# Side-chain swaps in a minibinder against an IDEAL domain-containing protein

The target is an IDEAL domain-containing protein from Bacillales.

Target sequence: MEWPNFYSNTYGTNNQQVSGLLSEMLIDEQVRLYRKRTLYQEIDEALAEKDKERFLVLTNELREIMAYEAT

Starting binder, the first template: SRREKIELLKIQHMFLAKYALRKVKDPKKRKEIINSIRKVSKAVHLYEKEGKLSDEEAEKILREQVNKLWKILN

Modelled complex:
């Protein structure tokens, strides 16, 4: 599914003006959600590889995303 | 900051505990992992909800439990 088509089905919005602004906001949110999901997977991989340094770097990146979400 | 370190340690403990429960089969060590989760949960509650732990006390407890889980896994 293409990114703009994913949001084109939002019911009850002013399609042209609101869809453009909402698409930019929703894309940013989806990028954060995608990175957060891949971080969960990469953190597990770092533990399986016993790569403590990578574990520390990745968990701090996740903290930064979670701190942003709390604002 | 100290608050940022506490949040980081919470995340690290969560991933370590989840991984440890998947890999560790010894019932005694699994009980140690569960007890670590309970200690962290209590410390986080006292720190965040009741304000009854200083930043230093909360960080110390969380560091101790993170280190404990690393030791169990190695």

All structures here are modeled, and the effects on binding are computed estimates that no experiment has tested.

## I11Y and Y19M

What happens when binder helix 1 takes both I11Y and Y19M?

Result: The mutant comes out far behind in the prediction. In the template, I11 lies against target T59, R63 and M66, while Y19 covers target L47 and A48. The mutant cannot be placed reliably. Crowding at 11 or the lost ring at 19 could be responsible.

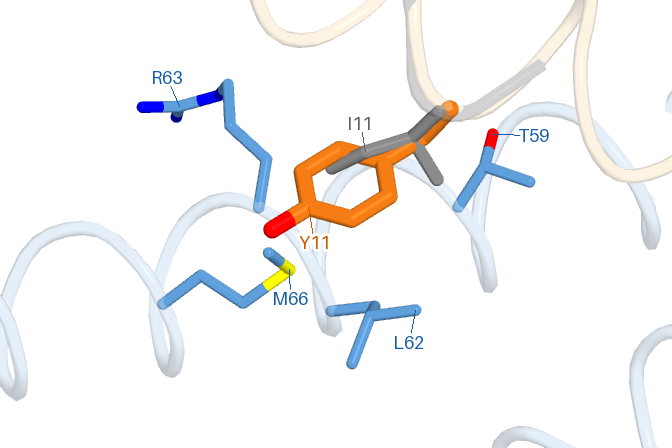
I11Y overlaid on the template's pose near target T59, L62, R63 and M66, with the old side chain gray, the new one orange and target residues blue. Here and below, any dashes link polar atoms that lie close in one sampled model; the text follows the consensus of the predictions, so the two can differ.

## R22K

Does R22K, trading one positive residue for another on helix 1, matter?

Result: The prediction hardly moves, and the template stays. R22 only grazes target D44, and K22 has no lasting partner. Binder K18 gains a salt bridge to that aspartate, perhaps compensating.

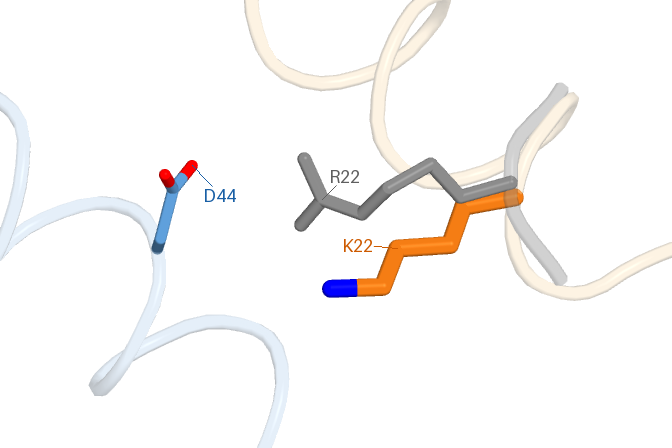
R22K beside target D44.

## Q12F

How does Q12F, replacing an amide with an aromatic ring on helix 1, fare?

Result: The calculation disfavors it. Q12 rests against target F55 and T59 and hydrogen-bonds to the threonine. Phenylalanine is bulkier and cannot make that bond, so it may fit poorly, though the mutant's docking is too uncertain to tell.

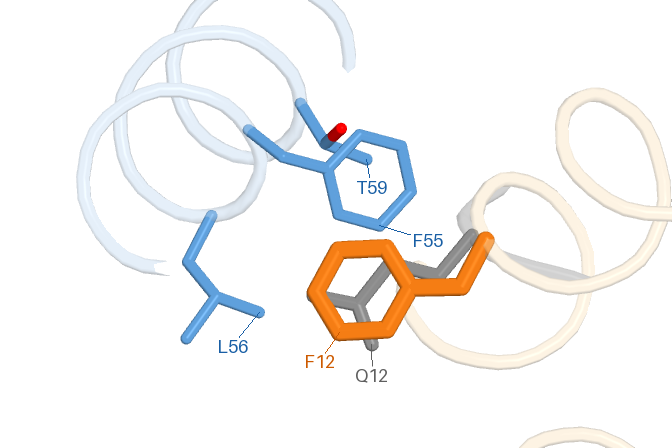
Q12F with target F55, L56 and T59.

## E4D, L8F and L16F

What if helix 1 receives E4D, L8F and L16F together?

Result: The set is predicted to be harmful. In the template, E4 brushes target R63, L8 fits against target T59, N60 and R63, and L16 meets target F55. No dependable arrangement emerges for the mutant. The rings may be too large, but no single swap can be blamed.

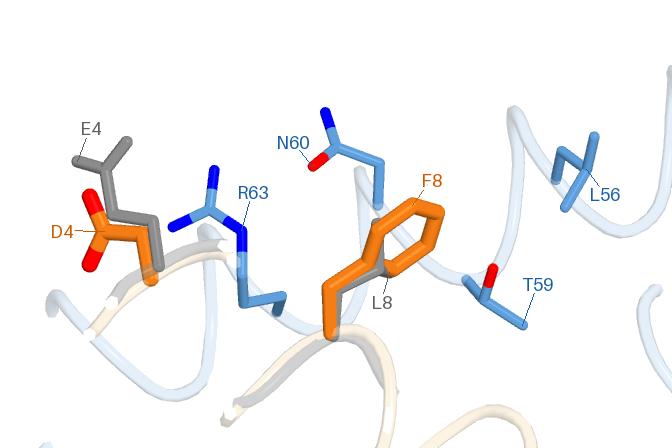
L8F and E4D overlaid on the template's pose, with target L56, T59, N60 and R63.

## R3K

What does R3K do near the start of helix 1?

Result: It is predicted to be harmless, with no gain, and is not kept. The charge is preserved, and neither side chain consistently reaches the target.

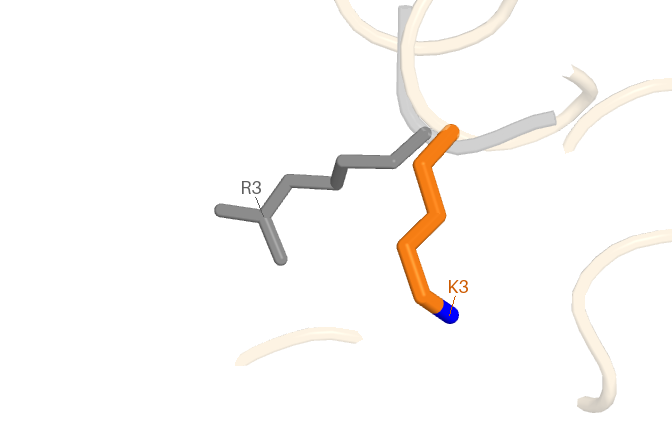
R3K, with no target residue near enough to draw.

## F15L and Y19R

How does helix 1 respond to giving up two rings through F15L and Y19R?

Result: The mutant comes out level in the prediction, so the template stands. F15 touches target Y40, I43, F55 and L62, whereas leucine reaches only Y40 and I43. R19 preserves tyrosine's contacts with target L47 and A48 and adds a salt bridge to D44. Binder W70 and N74 gain target K50, while binder I11 loses target T59. Gains and losses may cancel.

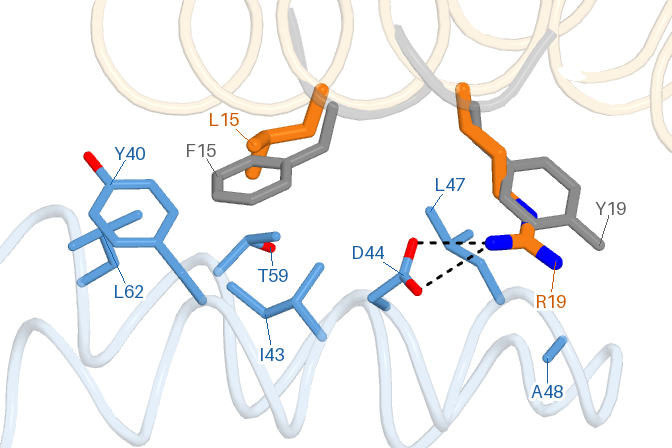
F15L and Y19R among target residues including Y40, I43, D44, L47 and A48.

## E50T and L69G

What follows from E50T on helix 2 and L69G on helix 3?

Result: The pair comes out ahead in the prediction and becomes the template. Neither position holds on to the target before or after, but binder L16 now reaches target L47. A small adjustment of the helices might allow this hydrophobic contact, though neither swap can be credited alone.

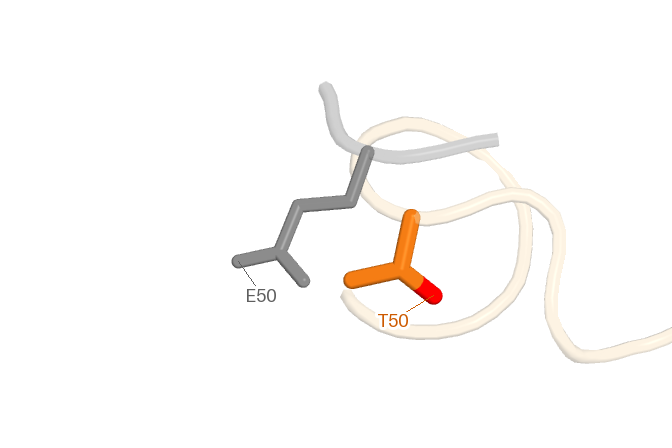
E50T, with no target residue within drawing range.

## Y19L

What is the effect of Y19L, which puts a smaller hydrophobic residue on helix 1?

Result: The swap is predicted to be harmful. Y19 spans target L47 and A48, and with leucine the model finds no convincing placement. Hydrophobicity alone seems insufficient. Reach or a flat surface, which tyrosine and arginine both offer, may matter.

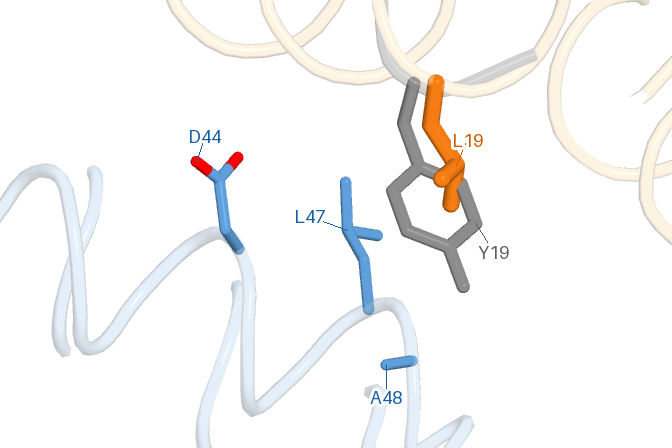
Y19L facing target D44, L47 and A48.

## L8N and L73D

What if two leucines turn polar, through L8N on helix 1 and L73D on helix 3?

Result: The calculation strongly disfavors the mutant. L8 sits against target T59, N60 and R63, and L73 skims target L47 and K50; their replacements cannot be located with confidence. Either swap may remove useful nonpolar surface, and both new residues tend to support helices less well than leucine.

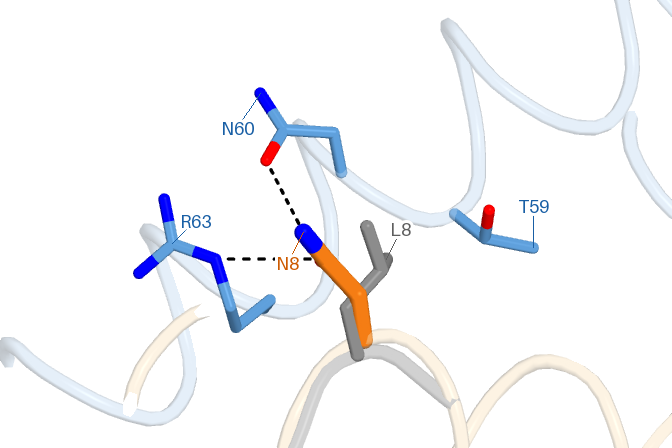
L8N near target T59, N60 and R63.

## L8K and F15T

Where do L8K and F15T, both on helix 1, leave the design?

Result: The calculation has no real preference, and the template is retained. Of the original target partners, K8 keeps only R63 and T15 only I43. Binder Q12 loses its hydrogen bond to target T59 but gains contact with L56. Binder Y19 reaches target D44, and binder N74 hydrogen-bonds to target K50. These additions may offset the lost packing.

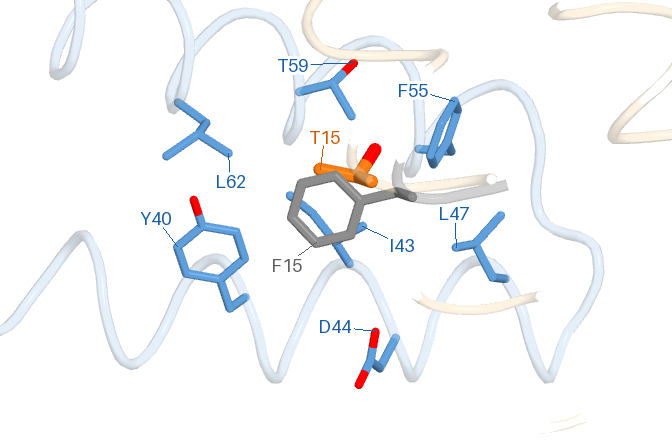
F15T amid target residues including Y40, I43, F55 and L62.

## L8R, F15L and Y19R

How do L8R, F15L and Y19R behave together on helix 1?

Result: They come out far behind in the prediction. The template's packing at these positions gives way to an uncertain complex. F15L with Y19R is neutral on the starting binder, which casts suspicion on R8, possibly repelled by target R63. Yet lysine is tolerated there alongside F15T, and the template has also changed, so charge alone is no explanation.

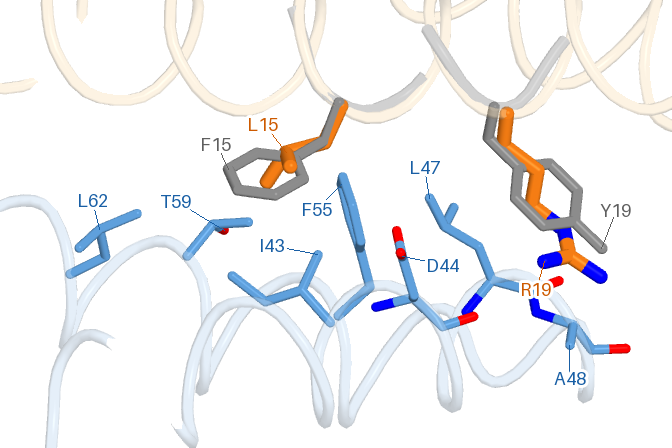
F15L and Y19R overlaid on the template's pose, near target residues including I43, D44, L47 and F55.

## F15Y

What does one added hydroxyl, F15Y, do on helix 1?

Result: It is disfavored by the calculation. Tyrosine keeps phenylalanine's contacts with target Y40, I43, F55 and L62, and binder Y19 gains target D44. The contacts do not explain the setback. One possibility is the cost of burying a hydroxyl in this hydrophobic patch.

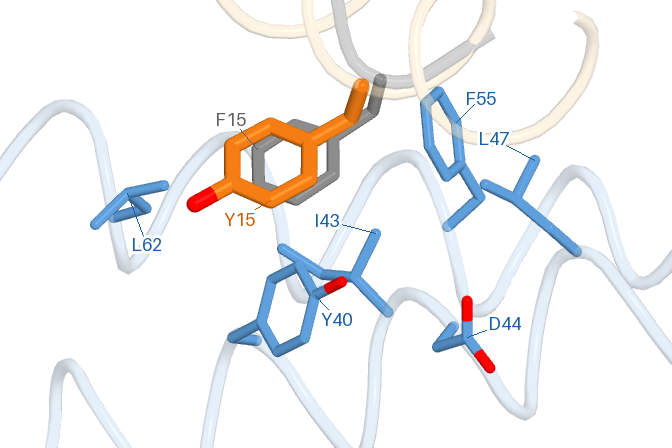
F15Y with target Y40, I43, D44, L47, F55 and L62.

## I11H, Q12Y and F15W

What comes of placing I11H, Q12Y and F15W in the middle of helix 1?

Result: The combination is predicted to be very harmful. The original residues together cover a surface that includes target F55, T59 and L62, and the mutant has no trustworthy docking. The new rings may overfill this space, although their separate effects are unknown.

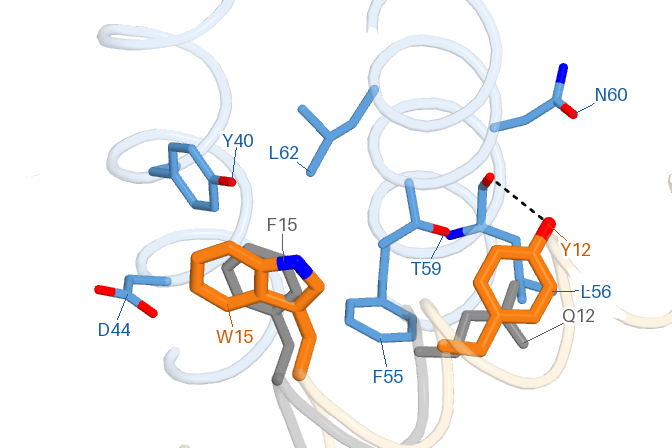
F15W and Q12Y near target residues including Y40, F55, T59 and L62.

## E4D

How does E4D, shortening an acid on helix 1, perform alone?

Result: It ties with the template in the prediction and is not adopted. E4 makes only glancing contact with target R63, whereas D4 settles against it and forms a salt bridge. Such pairs may add little when water competes for the charges.

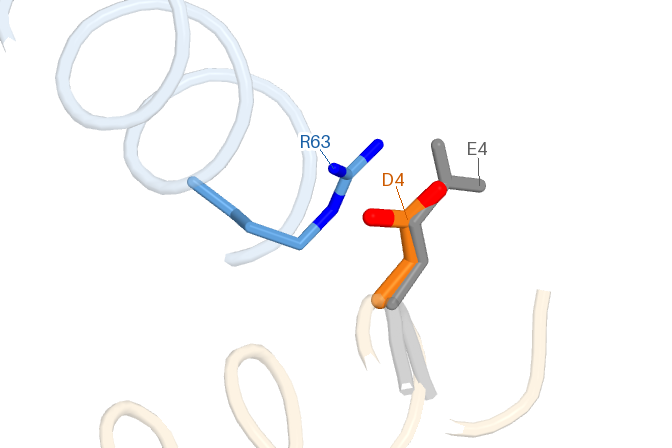
E4D beside target R63.

## H45E

Does H45E, adding a negative charge to helix 2, change anything?

Result: The calculation favors it, and it joins E50T and L69G in the template. Neither histidine nor glutamate has a stable target partner, so contacts offer no explanation. An effect on the binder's own helix or overall charge is conceivable.

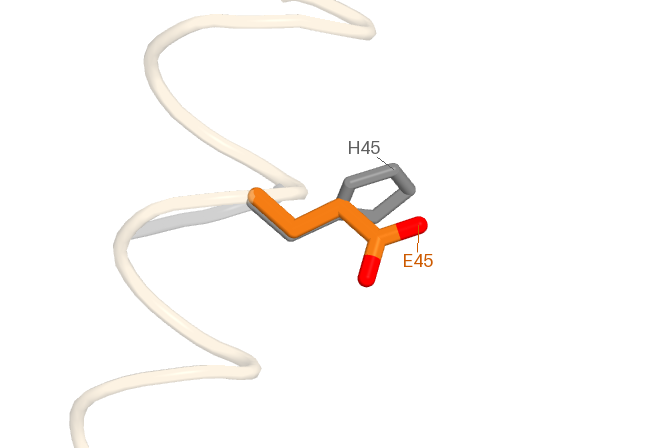
H45E, with no target residue close enough to show.

## M14K, I37L and N67D

What about one swap in each helix: M14K, I37L and N67D?

Result: The set is predicted to be helpful, and all three enter the template. None of these positions engages the target steadily, before or after. The benefit may arise within the binder's fold and cannot be assigned to one swap.

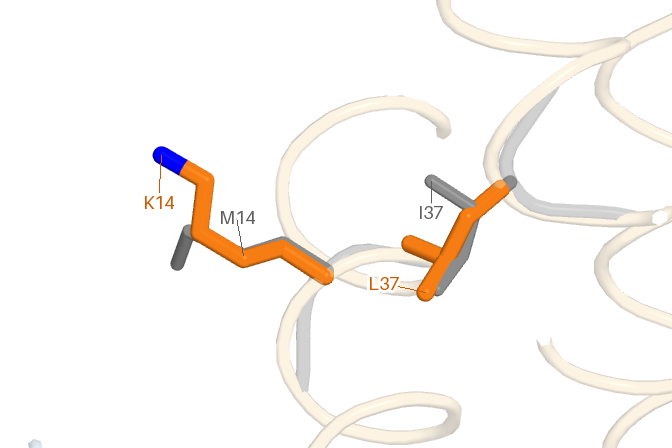
M14K and I37L, with no target residue near enough to appear.

## E7N and L8Y

How do the neighboring swaps E7N and L8Y on helix 1 turn out?

Result: The mutant comes out behind in the prediction. N7 gives up glutamate's contact with target R63. Y8 keeps leucine's partners, target T59, N60 and R63, and adds both packing against L56 and a hydrogen bond to its backbone. However, binder Q12 loses its packing and hydrogen bond with target T59. The new contacts apparently fail to repay the losses.

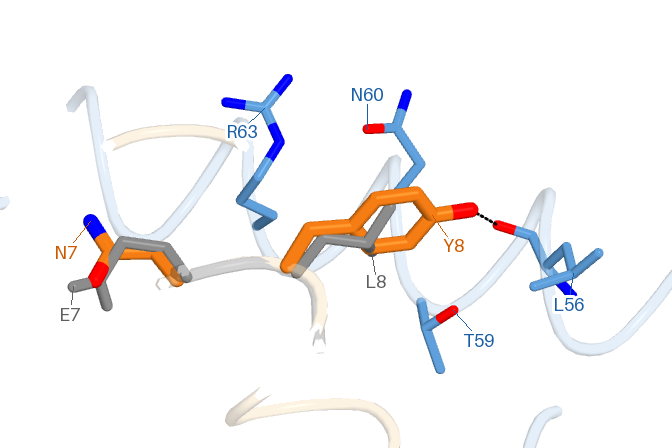
L8Y and E7N with target L56, T59, N60 and R63.

## What does this target want from a binder?

The best design carries M14K, I37L, H45E, E50T, N67D and L69G. It comes out far ahead of the start in the prediction, with a confidently modeled interface.

Final sequence: SRREKIELLKIQHKFLAKYALRKVKDPKKRKEIINSLRKVSKAVELYEKTGKLSDEEAEKILREQVDKGWKILN

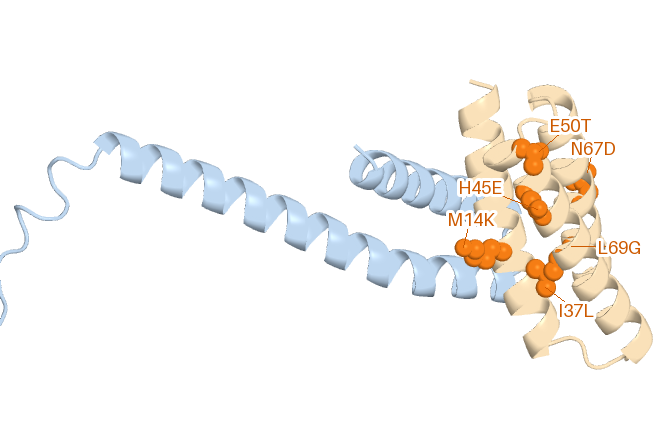
The final complex, with the target pale blue, the binder pale orange and side chains that differ from the start as orange spheres.

The predictions favor preserving the largely hydrophobic face of binder helix 1. Aliphatic L8 and I11 lie against target T59 and R63, and Q12 offers an amide to target T59. F15 occupies the patch formed by target Y40, I43, F55 and L62. L16 meets target L47 and F55, while the ring of Y19 covers target L47 and A48.

Complementary charges flank this face, with binder E4 and E7 beside target R63 and binder R22 forming a salt bridge to target D44. From helix 3, aromatic W70 rests on target L47, K52 and F55, and L73 makes a backbone hydrogen bond to target K50.

The calculations disfavor phenylalanine at binder position 12, tyrosine at 15 and leucine at 19, along with the tested combinations that put rings at 8 or 11 or make both 8 and 73 polar. Smaller residues at 15 at best break even, and do so alongside other swaps. What the predictions reward is keeping the contact residues while adjusting positions that make no steady contact with the target.